Substitutions in a minibinder against a Salmonella gluconate-specific IIA protein

The target is the gluconate-specific IIA component of the Salmonella enterica PTS system: MKTLPEGSLILTDFVGGTTSNVAARLSADYPVAVIAGLNASLLLEALDRREQGMLTACVDELVEAGRSSCLDVVAHVRQLQQSL

The starting binder, 94 residues long and the first baseline, is: SEEEQEEIAEFIQEFAEEIVEAHQEDAPPGGVVRAEIIVIDPNGTVTIYEIDELPPVEPGSTIIIKIYPPGPDDDDENGILANTVIIILPPPNN

In silico complex, binder last:
Amino acid sequence: MKTLPEGSLILTDFVGGTTSNVAARLSADYPVAVIAGLNASLLLEALDRREQGMLTACVDELVEAGRSSCLDVVAHVRQLQQSL
Amino acid sequence: SEEEQEEIAEFIQEFAEEIVEAHQEDAPPGGVVRAEIIVIDPNGTVTIYEIDELPPVEPGSTIIIKIYPPGPDDDDENGILANTVIIILPPPNN
């Protein structure tokens, strides 16, 4: 029957969109992870974890890596210049 | 295995077809939703397929599904807004 291998990961654009809804429905009965909110950092981290044999070992950490990569760069640089 | 590779391809085809169908339901009359399936195999070789052309897919591949919504003209002016889904397959285990 059609299925993805255990431990596969699907990255979609945003939660509540067509792609996320379809991904969630097709993956409901299988150990496949779906993360919405695709960005370059999330993708690169996922590919790195695949090379380490840990693609879906800690999905929450992948989500956090993607989430934390989105920041106000100007504010961040100002804070670094003011630290110490 | 070849059977696992065929099952992977069938899932990806069904996934892409359902996404296309869902977008097609929202399209204006006469608008056509298209998709491309980009496969990056474990060796890094990149091949682009139409949904119905997708061959068996090796574990460890990365699959990019690009969904092109219908535009009033089909020129490249609207192609930049294609929706993207990425499927990352673990390497063969066992």

Every structure and every effect on binding described here is a computed prediction, not a measurement.

The first mutant is F11->V/S61->T/P90->I. Binder F11, on the first helix, lies against target T3, L4, I10 and L26. In the binder's loops, the S61 backbone hydrogen-bonds to target R50, and P90 touches target P5, G7, S8 and L55. The set is predicted to be tolerated, and the baseline stays. V11 trades target I10 and L26 for K2 and Y30, which may offset its smaller size, while T61 keeps the backbone bond.

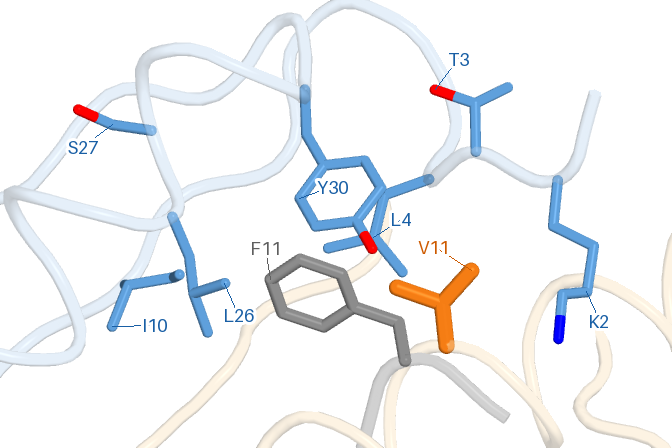
F11->V with target K2, T3, L4, I10, L26 and Y30, showing the old side chain in gray, the new in orange and the target in blue. In every panel, a dashed line is a polar contact in that particular model; the text counts only contacts that most of the models share.

F15->W/I87->Q changes a helix residue resting on target I10, V22, A23 and L26, and a fourth-strand residue touching target I10. It comes out behind in the prediction. W15 loses target V22, while Q87 keeps I10 and hydrogen-bonds to target S8. The larger ring may fit poorly, or glutamine may be too polar for its neighbor.

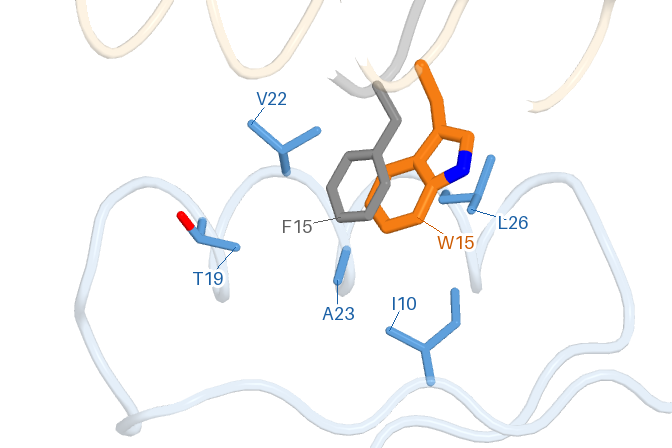
F15->W with target I10, T19, V22, A23 and L26.

In A22->T/I87->V/L89->R, the original alanine grazes target T18, the isoleucine touches target I10, and the leucine's backbone bonds to target R50. The mutant is predicted to be severely damaging. T22 now sits against T18 and the other two contacts persist, so these contacts do not explain the loss.

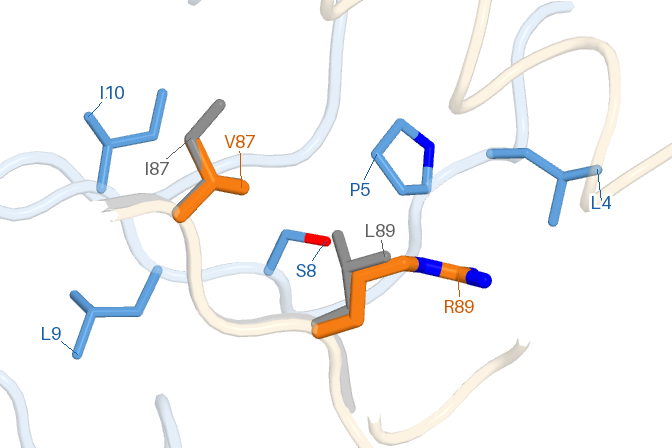
L89->R and I87->V with target L4, P5, S8, L9 and I10.

I8->N/P90->I replaces two binder residues that both touch target P5, one from the helix and one from a loop. It comes out level in the prediction. N8 has no lasting target contact, and I90 gives up the proline's packing for a backbone bond to target R50. Neither original side chain appears essential.

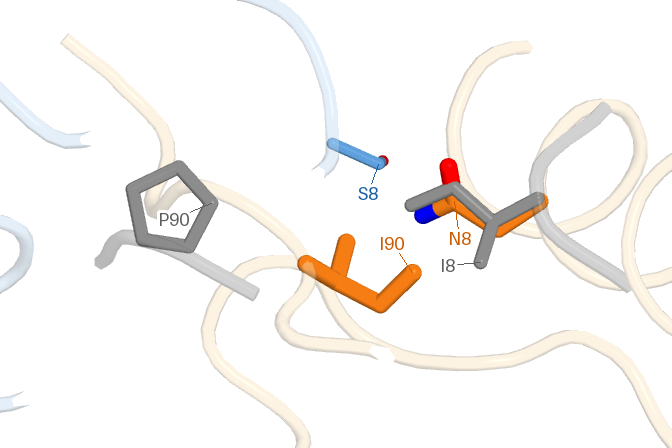
P90->I and I8->N with target S8, the old binder overlaid on the new pose.

F11->V/I88->Q/P90->I joins two earlier substitutions to one in the fourth strand, where binder I88 pairs its backbone with target L9 and nestles among target L9, L11, L47, R50 and L55. This mutant comes out far behind in the prediction. Q88 keeps the pairing and touches target A46, L47 and R50, but no longer packs against L9, L11 or L55. Since the first mutant tolerates the other two substitutions, a polar amide in this leucine-rich pocket is the likely cause.

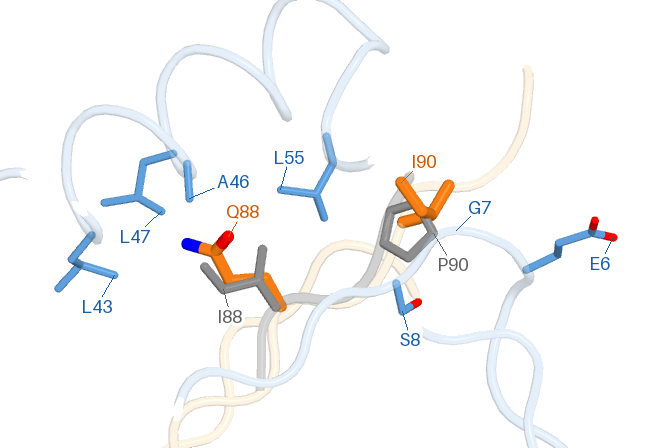
I88->Q and P90->I with target G7, S8, L43, A46, L47 and L55.

F11->A/F15->W/L89->Y alters both phenylalanines covering target I10 and L26, plus the loop leucine whose backbone meets target R50. It is predicted to be damaging. A11 reaches only target L4 and Y30, W15 exchanges target V22 for Y30 and V32, and Y89 adds target L4, P5 and S8. Both W15 mutants lose V22 and fall behind, which casts suspicion on tryptophan without isolating it.

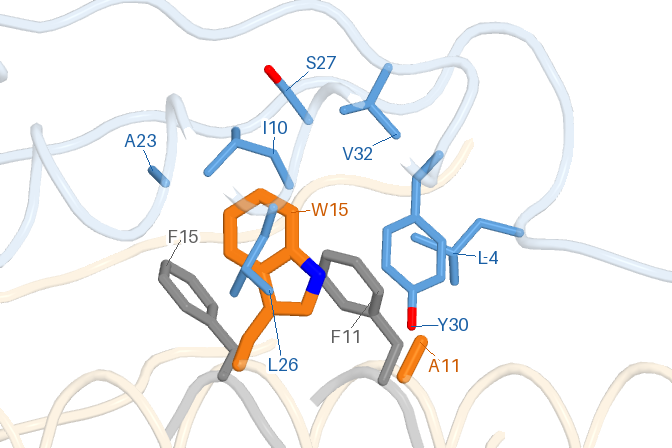
F15->W and F11->A with target L4, I10, A23, L26, Y30 and V32.

I88->Q/P90->I changes the isoleucine in the target's leucine pocket and the proline beside target G7 and S8, leaving binder F11 in place. The prediction puts it behind the baseline. The binder shifts on the target, and Q88 leaves both the pocket and its pairing with target L9 to touch target I10. This again suggests that the pocket needs a nonpolar occupant.

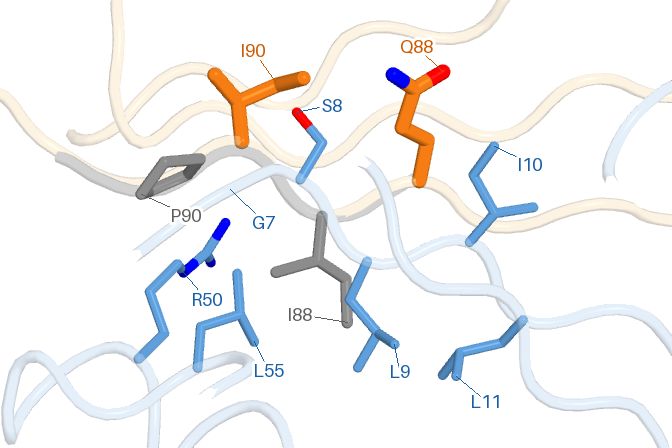
I88->Q and P90->I with target L9, I10, L11, R50 and L55.

E7->D/E10->D/I88->L shortens two helix glutamates lying against target K2, with E7 also on target M1, and reshapes the pocket residue. It is predicted to be tolerated. D7 stays on M1 and D10 on K2. L88 keeps the strand pairing and touches target L9, A46, L47 and L55, so hydrophobic character probably matters more here than branching.

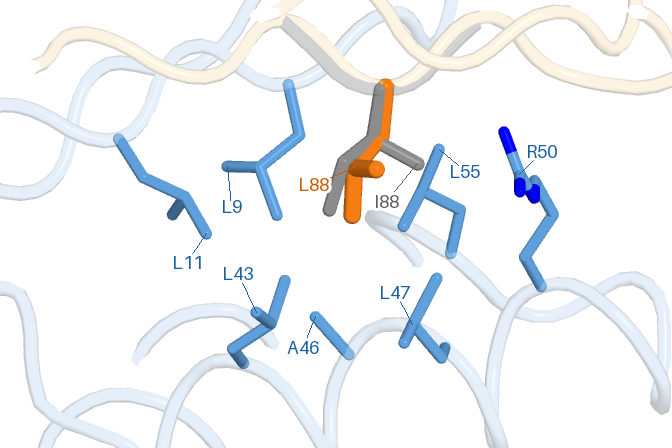
I88->L with target L9, L11, A46, L47, R50 and L55.

Q5->P/V85->A changes an early helix residue with no lasting target contact and a strand valine pressed against target T12 and T19. It comes out ahead in the prediction and becomes the baseline. Binder P5 stays off the target, and A85 only brushes target L11 and T19. Elsewhere, binder E7 and E14 gain hydrogen bonds to target T3 and Y30, respectively. A smaller residue at 85 may let the binder settle better, or proline may alter the start of the helix; the two effects cannot be separated.

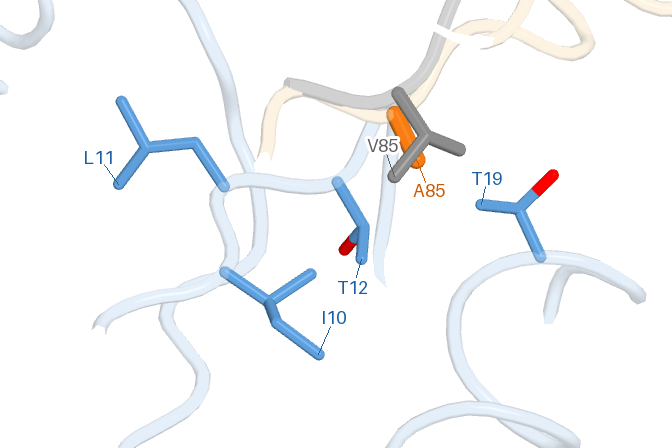
V85->A with target I10, L11, T12 and T19.

I8->T/F11->W replaces the isoleucine on target P5 and the ring now lying on target L4, I10, L26 and Y30. The prediction is essentially unchanged. W11 keeps those partners and adds target K2 and T3, while T8 makes a backbone bond with T3. Binder F15 loses target I10 and binder E14 its bond to Y30, so gains and losses may cancel.

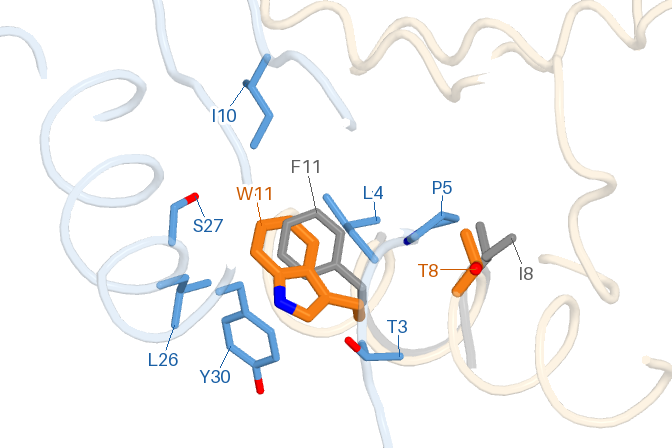
F11->W and I8->T with target T3, L4, P5, I10, L26 and Y30.

Next is E18->L/I19->A/P69->V. On the binder helix, E18 touches target V22 and forms a salt bridge with target R25, and I19 rests on target T19 and V22. Binder P69, in the third strand, has no stable contact. The mutant is predicted to be advantageous and is carried forward as the baseline. L18 covers target V22 and L26, A19 only skims the surface, and V69 stays clear. Binder F15 now reaches target T19, while binder H23 and N83 hydrogen-bond to target T18 and D13, respectively. Leucine may extend the nonpolar face while alanine makes room, but no single substitution can be credited.

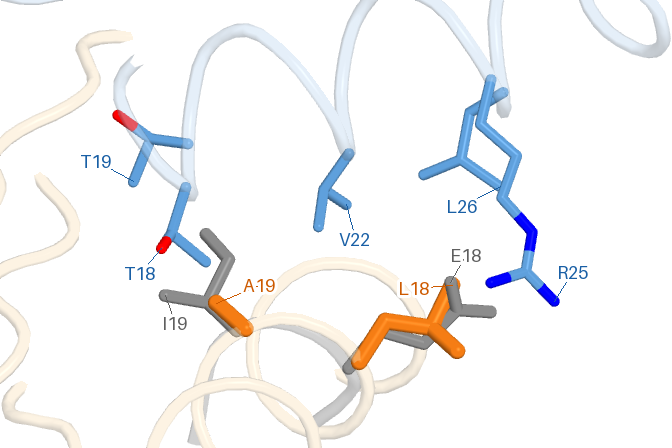
E18->L and I19->A with target T18, T19, V22, R25 and L26.

F11->L/L18->E/H23->L changes two helix residues that share target L26, and the histidine bonded to target T18. It is predicted to be tolerated. L11 swaps target I10 for K2 and T3, E18 leaves L26 and regains the salt bridge with target R25, and L23 touches T18 without a hydrogen bond. Position 18 seems able to use either charge or nonpolar packing, so leucine alone may not account for the previous gain.

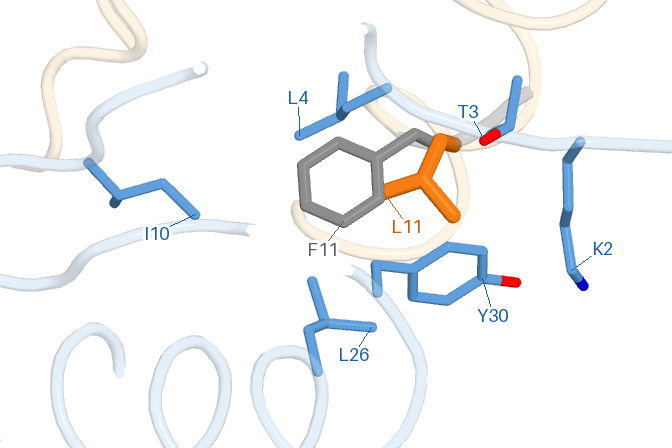
F11->L with target K2, T3, L4, I10, L26 and Y30.

In E10->Y/H23->N/S61->Y, the glutamate now has no lasting contact, the histidine bonds to target T18, and the serine backbone bonds to target R50. The mutant comes out even in the prediction. Y10 stays off the target, and N23 and Y61 preserve the bonds. Asparagine can probably stand in for histidine's polar ring, and a backbone bond asks little of the side chain.

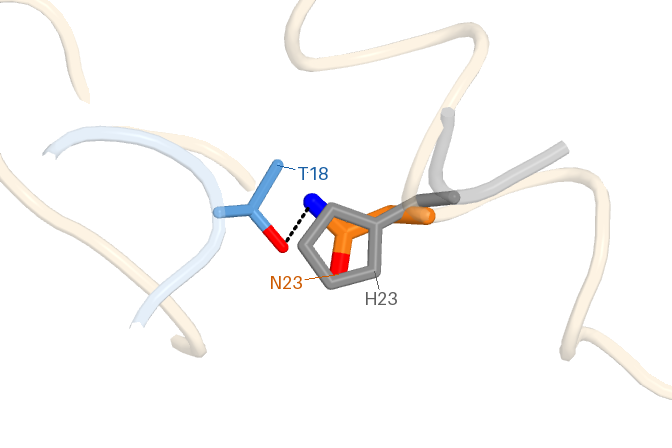
H23->N with target T18.

I88->L/P90->A revisits the pocket residue, now on target L11, L47, R50 and L55, and the proline on target P5, G7 and S8. The predicted effect is neutral. L88 holds the strand pairing and touches target L9, L43, A46 and L55, while A90 keeps P5 and G7 and bonds through its backbone to S8. The pocket appears to accept more than one nonpolar arrangement.

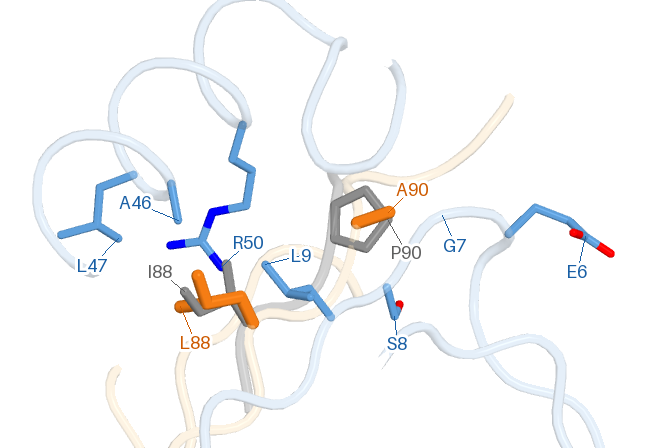
I88->L and P90->A with target G7, S8, L9, A46, L47 and R50.

E10->D/A19->S/I88->V alters the unengaged glutamate, the alanine grazing target T18 and V22, and the pocket isoleucine. It is predicted to be tolerated. D10 remains free and S19 makes only light contact. V88 loses target L11 and L47 but retains target R50, L55 and the pairing with L9, suggesting that less bulk is easier to accept here than glutamine's polarity.

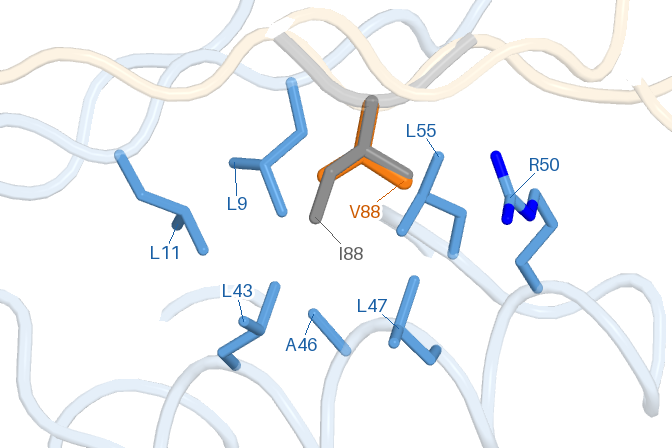
I88->V with target L9, L11, L47, R50 and L55.

G60->D/N83->D/T84->L changes a loop glycine whose backbone bonds to target R50, and two fourth-strand residues that hydrogen-bond to target D13 and also meet target T19. It comes out level in the prediction, and the baseline stays. D60 adds a salt bridge with R50. D83 bonds to T19 but brings its negative charge near D13, and L84 loses its bonds to D13 while gaining target L38. The new attraction may be offset by the costs around D13.

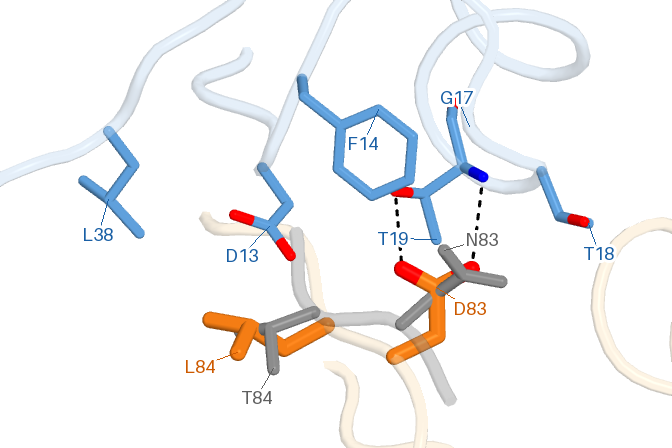
N83->D and T84->L with target D13, F14, G17, T18, T19 and L38.

The best design carries Q5->P/E18->L/I19->A/P69->V/V85->A and comes out far ahead of the start in the prediction, with a confidently modelled interface. Its sequence is: SEEEPEEIAEFIQEFAELAVEAHQEDAPPGGVVRAEIIVIDPNGTVTIYEIDELPPVEPGSTIIIKIYVPGPDDDDENGILANTAIIILPPPNN

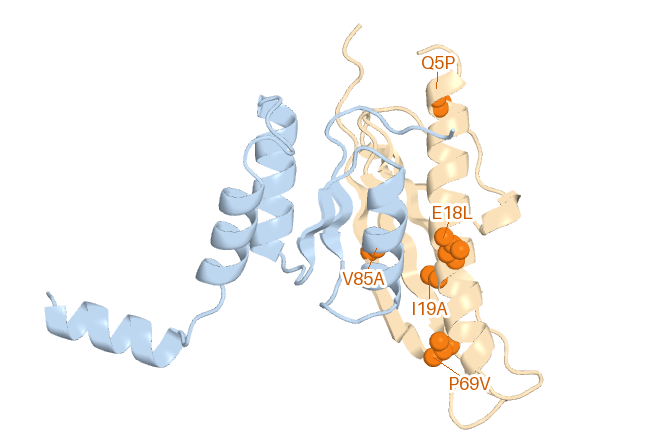
The final complex, with the target in pale blue, the binder in pale orange and side chains that differ from the start as orange spheres.

The predictions favor a binder that pairs a strand with the target and lays a nonpolar helix face beside it. Binder T84, I86 and I88 make backbone bonds to target D13, L11 and L9, respectively, and I86 also covers target L38 and L43. Position 88 wants an aliphatic side chain, whether isoleucine, leucine or valine. On the helix, phenylalanine at 15 suits the patch around target I10, V22, A23 and L26. Position 11 accepts nonpolar residues from valine to tryptophan, and 18 takes leucine or glutamate. Small residues at 19 and 85 accompany the predicted gains, though neither is tested alone. Binder loops hold target R50 largely through backbone bonds, with room for different side chains at 60 and 61.

The predictions argue most clearly against glutamine at binder position 88. Tryptophan at 15, alanine at 11, threonine at 22 and the replacements tried at 87 and 89 occur only in combinations that fall behind, so they are best avoided, although their individual effects remain uncertain.